Nanobody substitutions against a DUF7878 domain-containing protein

An arginine projects from a helix of the target, a DUF7878 domain-containing protein from a Chloroflexota bacterium, one turn away from a tryptophan. A nanobody is modelled against this pair and the largely helical surface around it. All structures and effects described here come from computation, not from experiment.

Target sequence: MISIDFRDARIDGRRPTERHEVLLRIVARLVVTDDGTELFAESEFPIVELAQHLWRWLRVGAVNNSGFTYKSMESEQEDLLWFARESDGWSIGSADRKIAAGVRLEEIRTASERFVDRVSVEIPGSLGVPVRDVIVGS

Starting nanobody sequence: QVQLVESGGGLVQSGDSLRLSCTASGRIFDLSAVGWYRQAPGKRRELVADIYNNGDTEYADSVKGRFTISRDNTKDTVYLQMNSLKPEDTAVYYCNAVRLPPFRRYWGKGTQVTVSS

Co-folded model of the target and the binder:
């Protein structure tokens, strides 16, 4: 089963006070696993910004079976994480790297929901930075 | 657990108006987004309108200018005012809500809207 997780979350630099700082300065090691096997890891990943993008996709795109593309506002040339519908299921990738293929959309949806929930609970608890209104707001 | 109860559906003629209501069993301002989806026979469920906790709204292109979503926090109710109804609007209309945290999605049981020509 696919999991999207993070490790070692921290504030990168000064404590964020503005919305864009909360989105970008909370970084972690992003990890994608399948039944515990690590398929992808990326350090210093902006996990709050990712959570915001996944929240928006979960609201409508996942219901409509639409693909997902996350580009950071700091690097709009790079797809840091994407989900694409293909003939034999769904694929997960980062930039030009395909991380997994033939995945059921329901697995990706569940992994995304759990990720957003973890960020929403753990970041305020461990780092003292409120993130809920940043994730669900505009 | 949040329960969503729709009402206001029915059979109407082309050009008529209807107002749908969705009442939440808890406080509606605790929900991050509330909205309406519809599904016609043989078709995929599609977004009709959303209202977010901050008051922002979204509409499907096919209903813009005819439908209006609104929220009454004192009644824990979201409304969909549907004007200038067309036969193409015939569907089961479902209330949908999302909460965070924890992430939870809730669906109502749906209310039938039938628009005859």
């Amino acid at each position: 089963m696919i999991s999207i997780d993070f490790r070692d979350a921290r504030i990168d630099g000064r404590r964020p006070t503005e919305r864009h700082e909360v989105l970008l300065r909370i970084v972690a090691r992003l990890v994608v696993t399948d039944d515990g096997t690590e398929l992808f890891a990326e350090s210093e990943f902006p996990i709050v910004e990712l959570a915001q993008h996944l929240w928006r996709w979960l609201r409508v795109g996942a219901v409509n079976n639409s693909g997902f593309t996350y580009k950071s506002m700091e690097s709009e040339q790079e797809d840091l994480l994407w989900f694409a519908r293909e003939s034999d299921g769904w694929s997960i990738g980062s930039a030009d790297r395909k991380i997994a293929a033939g995945v059921r959309l329901e697995e990706i949806r569940t992994a995304s929901e759990r990720f957003v929930d973890r960020v929403s609970v753990e970041i305020p608890g461990s780092l003292g930075v409120p993130v809920r209104d940043v994730i669900v707001g505009s | 657990q949040v329960q969503l109860v729709e009402s206001g559906g029915g059979l109407v003629q082309s050009g008529d108006s209807l107002r749908l209501s969705c009442t939440a069993s808890g406080r509606i301002f605790d929900l991050s987004a509330v909205g309406w989806y519809r599904q016609a026979p043989g078709k995929r469920r599609e977004l009709v309108a959303d209202i977010y906790n901050n008051g922002d709204t979204e509409y499907a292109d096919s209903v813009k200018g005819r439908f209006t979503i609104s929220r009454d926090n004192t009644k824990d109710t979201v409304y969909l005012q549907m004007n200038s109804l067309k036969p193409e609007d015939t569907a089961v209309y479902y209330c949908n809500a999302v909460r965070l945290p924890p992430f939870r999605r809730y669906w109502g049981k749906g209310t039938q809207v039938t628009v005859s020509s």

Numbering is sequential along each chain, not by an antibody scheme. The arginine is target R59 and the tryptophan is target W55. Every substitution is in the binder, and each design is built on and compared with the reference, the best design so far, beginning with the starting nanobody.

Problem. Binder A33, in CDR1, rests against target R59. What does A33P do?

Solution. Predicted affinity decreases, and the binder cannot be placed reliably, so the alanine stays. Proline restricts the backbone and removes its amide hydrogen, which may distort CDR1.

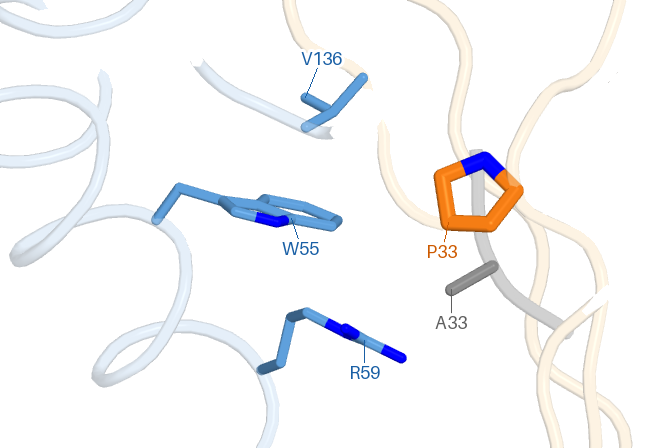
A33P is shown with the old side chain in gray, the new one in orange and target W55, R59 and V136 in blue. The close-ups each come from a single predicted structure, whose polar contacts are dashed; a bond that most other predictions lack is treated as absent in the text.

Problem. In CDR3, N96 hydrogen-bonds to target R59. Binder L100 lies against target W55, V116, D117, S120 and V136, with a backbone hydrogen bond to target R132. How does N96W/L100K fare?

Solution. Predicted affinity decreases sharply, with no dependable model of the complex, and neither substitution is kept. Tryptophan may crowd the arginine and lysine may bury a charge in a mostly nonpolar patch, but this design cannot separate the two.

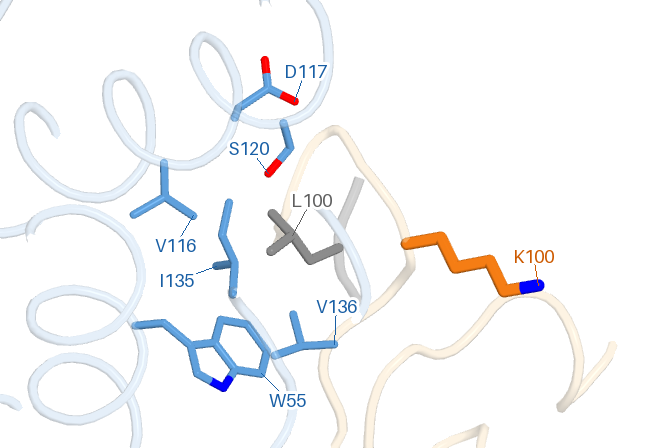
L100K is shown with target W55, V116, D117, S120, I135 and V136.

Problem. L100I changes only the branching of the side chain that meets target W55, V116 and V136. What follows?

Solution. Predicted affinity increases, and this design becomes the reference. I100 keeps those nonpolar partners and leaves target D117 and S120, so its shape may suit the hydrophobic patch better. Elsewhere, binder E58 gains a salt bridge to target R56, while binder S32 loses its hydrogen bond to target R132.

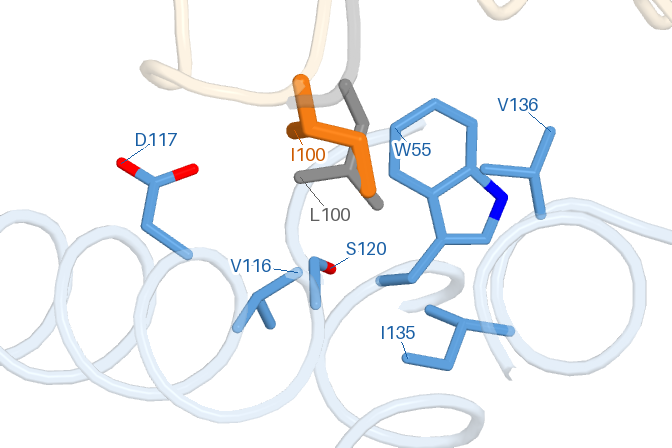
L100I appears among target W55, V116, D117, S120, I135 and V136.

Problem. P102, in CDR3, only grazes target D117. What is the effect of P102F?

Solution. Predicted affinity is about the same, and the reference stands. The backbone of F102 hydrogen-bonds to target D117, while binder F103 loses its equivalent bond. One bond apparently replaces another, and the new ring finds no steady partner.

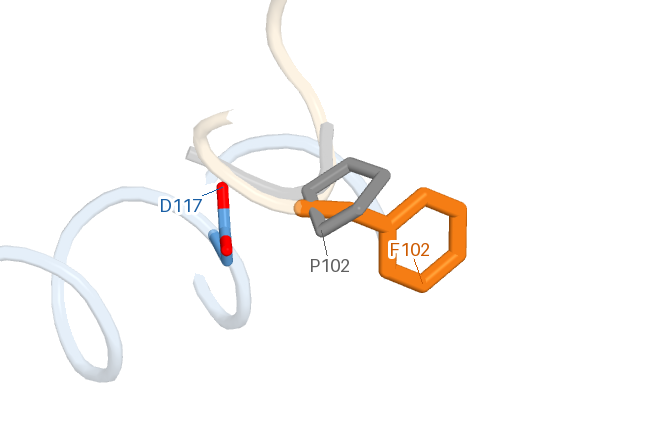
P102F is drawn beside target D117.

Problem. In the current reference, binder A33 touches target W55. How does A33E compare?

Solution. There is a large decrease in predicted affinity, and no trustworthy binding geometry emerges. Although target R59 is nearby, glutamate may be too long or too costly to bury beside the tryptophan. A33 remains.

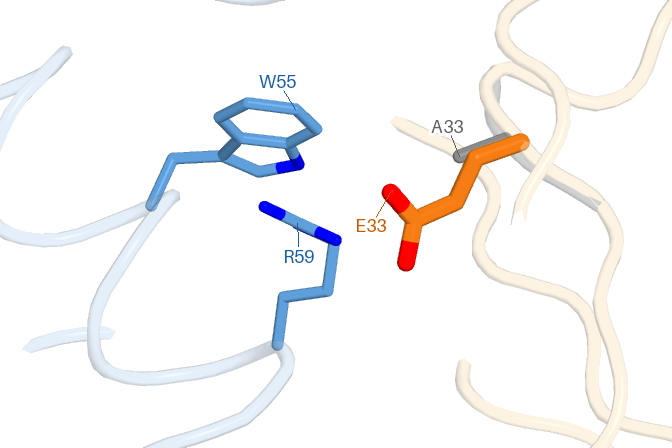
A33E is shown with target W55 and R59.

Problem. N96W, now on its own, replaces the asparagine that hydrogen-bonds to target R59. What happens?

Solution. Predicted affinity decreases greatly and the binder's placement becomes uncertain, so N96 stays. A bulky ring probably cannot stand in for a small polar amide here. This substitution alone could account for the N96W/L100K result, leaving the effect of the lysine unknown.

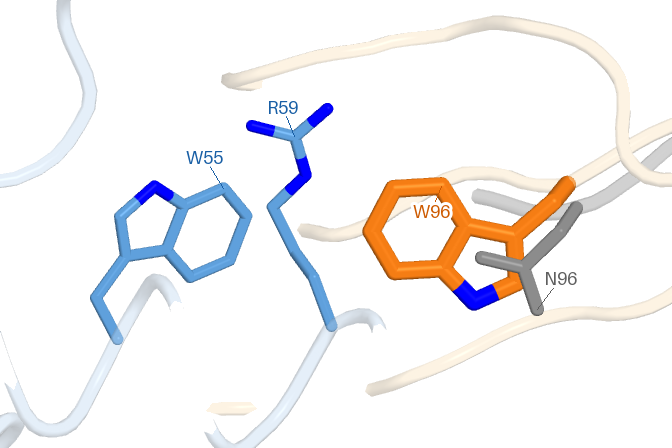
N96W appears with target W55 and R59.

Problem. The ring of F103, in CDR3, lies against target W55, L58 and E113, and its backbone hydrogen-bonds to target D117. What does F103V do?

Solution. It causes a steep decrease in predicted affinity and is dropped. No reliable complex is available to inspect, but valine, though hydrophobic, is probably too short to cover the surface that the ring spans.

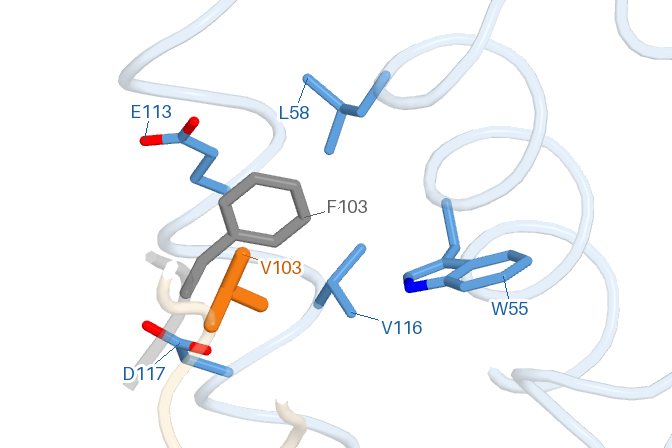
F103V is shown with target W55, L58, E113, V116 and D117.

Problem. S32, in CDR1, touches target V136. R105, in CDR3, hydrogen-bonds to the backbone of target L58 and sits near target R59. How does S32D/R105Q fare?

Solution. Predicted affinity increases greatly, and both substitutions enter the reference. D32 forms a salt bridge with target R132 and still touches V136. Q105 keeps the backbone bond and settles against target R59, while binder framework residues R44 and R45 gain contacts with target N64. Adding an attraction and removing a repulsion plausibly both help, though neither is tested alone.

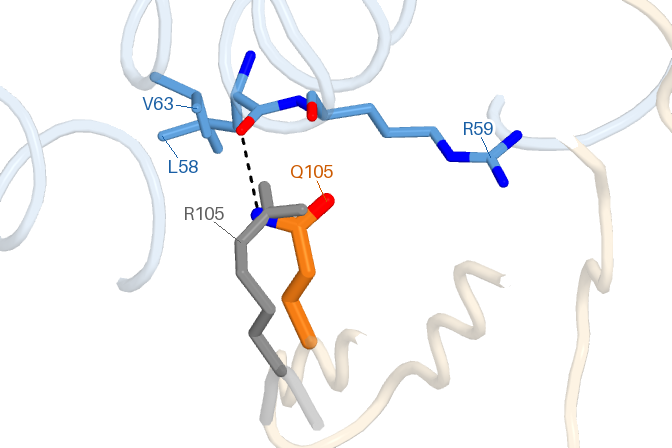
R105Q is drawn with target L58, R59 and V63.

Problem. D50, in CDR2, forms a salt bridge with target R59, and V98, in CDR3, contacts target W55 and R59. What comes of D50Y/V98L?

Solution. A large decrease in predicted affinity rules out the pair. Y50 leans on target R59 without pairing with its charge, and L98 keeps the valine's partners. The arginine gains binder Y52 and E58 but loses binder N96 and Q105. Lost charge, added bulk or both may have disturbed its setting.

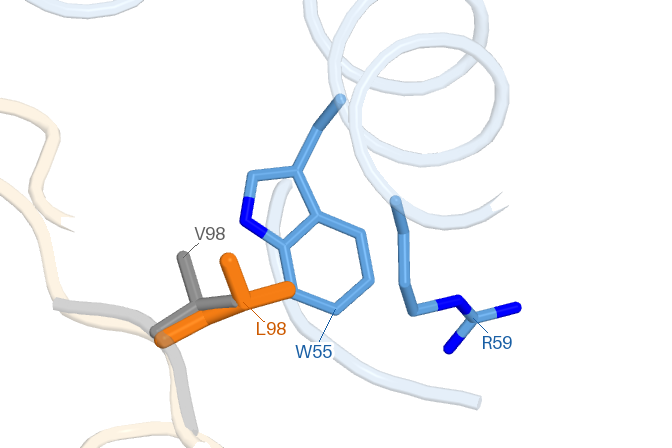
V98L is shown beside target W55 and R59.

Problem. Binder I100 sits against target W55, V116 and V136, and in this reference its backbone hydrogen-bonds to target R132. What does I100N do?

Solution. Predicted affinity decreases sharply, so isoleucine is retained. N100 hydrogen-bonds to target S120 but gives up the earlier contacts. The polar bond apparently cannot repay the loss of hydrophobic packing.

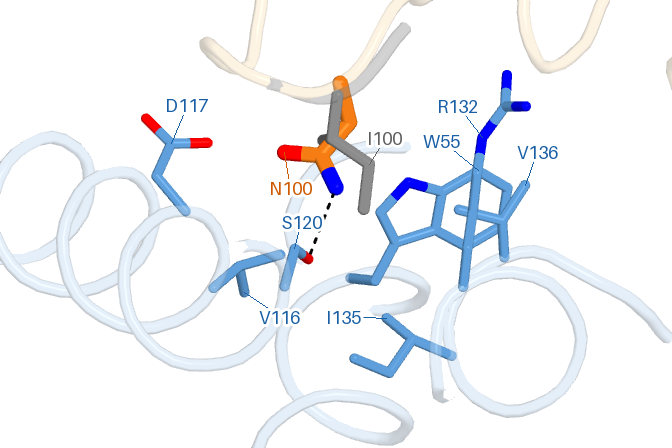
I100N appears with target W55, V116, S120, R132 and V136.

Problem. In CDR2, N54 has no lasting contact with the target, and D56 just brushes target S138. How does N54F/D56N compare?

Solution. Predicted affinity decreases, and the reference is unchanged. F54 reaches target D133, N56 has no stable partner, and binder Y52 loses its contact with target S138. An exposed ring beside a carboxylate may be a poor trade, but either substitution could be responsible.

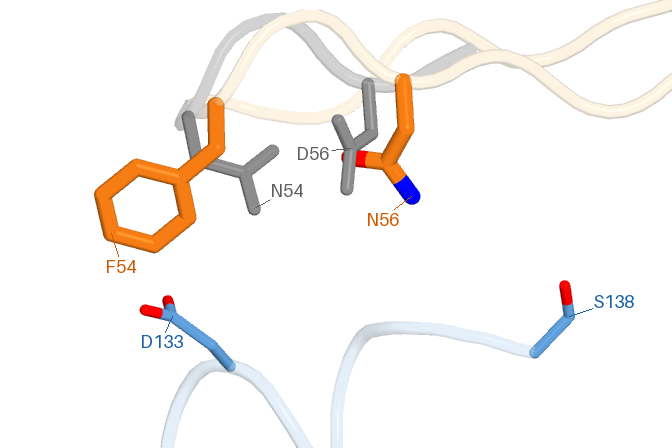
N54F/D56N is shown with target D133 and S138.

Problem. V34, in CDR1, makes no consistent contact with the target. What is the effect of V34Q?

Solution. Predicted affinity holds roughly steady, and valine stays. Q34 only skims target R59, and new hydrogen bonds from binder D30 to target R132 and from binder Q105 to the target R59 backbone bring no clear benefit. This side chain probably contributes little directly.

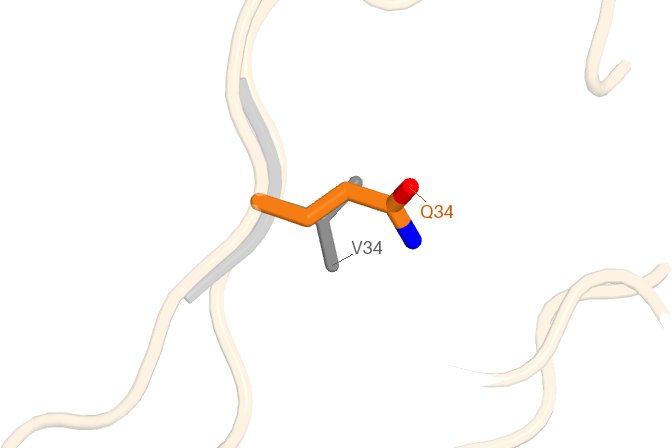
V34Q is shown with no target residue close enough to draw.

Problem. V34P puts proline at that same position, away from the target. What follows?

Solution. This time predicted affinity decreases, and the design is set aside. P34 also stays clear of the target, while binder Q105 loses its bond to the backbone of target L58. Since glutamine is tolerated, proline's effect on the binder backbone is the likelier cause.

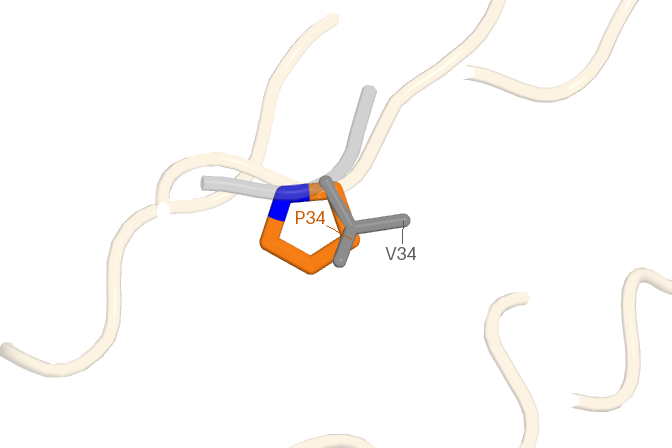
V34P appears with no target residue near enough to include.

Problem. G35, in CDR1, lightly touches target R59, while binder F103 covers target W55, L58 and E113. How does G35F/F103Q fare?

Solution. The decrease in predicted affinity is large, and neither substitution is kept. F35 presses on target W55 and R59. Q103 hydrogen-bonds to target R59 and E113 but leaves W55 and L58, and binder D50 and N96 lose their bonds to the arginine. Crowding at 35 and the missing ring at 103 are both plausible causes, the latter consistent with F103V.

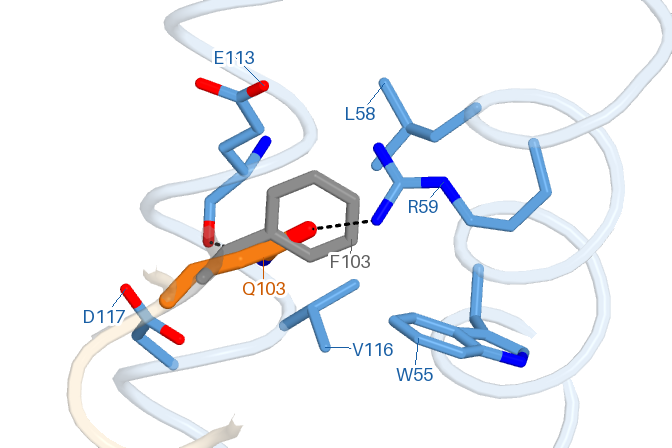
F103Q is drawn with target W55, L58, R59, E113, V116 and D117.

Problem. A33W places a large aromatic group where the binder's methyl meets target W55. What happens?

Solution. Predicted affinity decreases, so alanine remains. W33 reaches target W55, R59, G137 and S138 and hydrogen-bonds to the backbone of target V136. However, binder D32 and Y52 lose their packing against target V136 and S138, respectively. Together with A33P and A33E, this suggests that the position suits a small residue with an ordinary backbone.

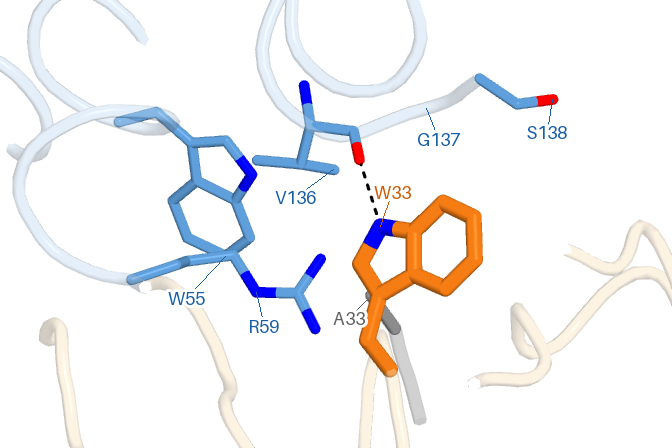
A33W is shown with target W55, R59, V136, G137 and S138.

Problem. Binder P102 sits at the edge of contact with target D117. What does P102K do?

Solution. It decreases predicted affinity and is not kept. K102 bonds to target D117 through its backbone and forms no salt bridge, while binder R44 and R45 lose their contacts with target N64. Phenylalanine is tolerated here, so losing proline is an unlikely explanation, and the local contacts leave the cause unclear.

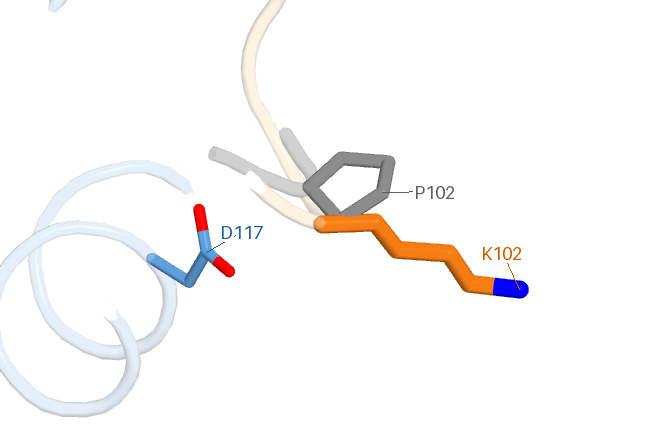
P102K appears beside target D117.

Problem. In CDR3, N96 hydrogen-bonds to target R59 and P101 rests on target V121. What comes of N96R/P101F?

Solution. Predicted affinity decreases steeply, no convincing complex is modelled, and the reference stands. Arginine would bring bulk, as tryptophan does, and also a like charge next to target R59. That may be enough, but the share due to P101F is unknown.

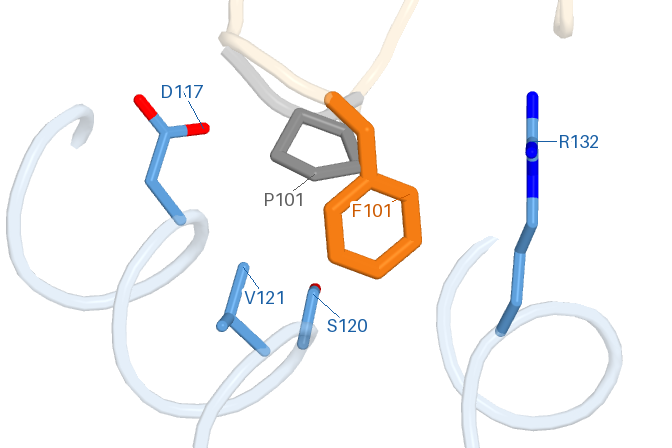
P101F is shown with target D117, S120, V121 and R132.

Problem. Binder V98 lies against target W55 and R59. How does V98A compare?

Solution. Predicted affinity increases, making this design the reference. A98 keeps both partners, and binder P101 gains contact with target D117. The smaller side chain may let CDR3 settle closer, an idea compatible with the decrease for D50Y/V98L.

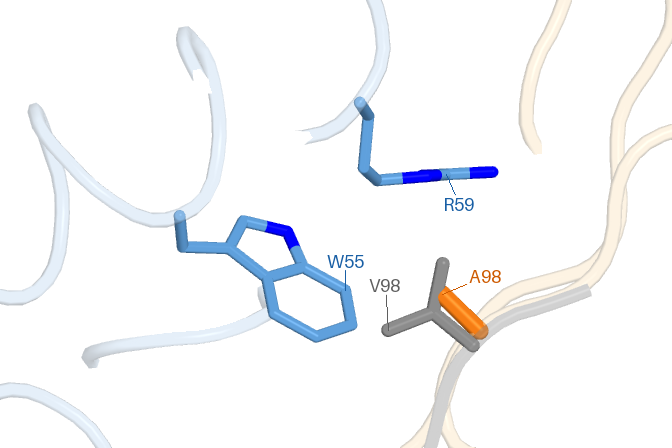
V98A is drawn with target W55 and R59.

The best design overall is S32D/V98A/L100I/R105Q, with a confidently modelled interface and a predicted affinity far above that of the start.

Final sequence: QVQLVESGGGLVQSGDSLRLSCTASGRIFDLDAVGWYRQAPGKRRELVADIYNNGDTEYADSVKGRFTISRDNTKDTVYLQMNSLKPEDTAVYYCNAARIPPFRQYWGKGTQVTVSS

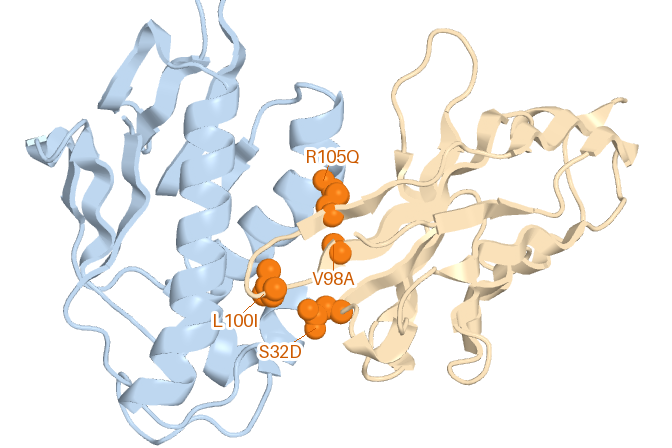
The final complex is shown with the target in pale blue, the binder in pale orange and the side chains that differ from the start as orange spheres.

The predictions favor a binder that meets the target's arginines with acidic or neutral polar side chains. Binder D50, N96 and Q105 surround target R59, binder D32 pairs with target R132, and binder E58 pairs with target R56. The benefit of D32 and Q105 is seen only in combination.

Around target W55, they favor hydrophobic CDR3 side chains of the appropriate shape: alanine at 98, isoleucine at 100 and phenylalanine at 103. Binder Y52 covers target V136 to S138, and framework residues Y37, R44, R45 and W107 extend the interface over target V60, V63 and N64.

The predictions disfavor bulk at binder positions 33 and 96, glutamate at 33, proline at 33 or 34, a polar residue at 100, lysine at 102 and loss of the ring at 103. Large aromatic residues at 35 and 50 are also suspect, though they appear only in paired substitutions. Added contacts are not expected to help when they displace those already in place.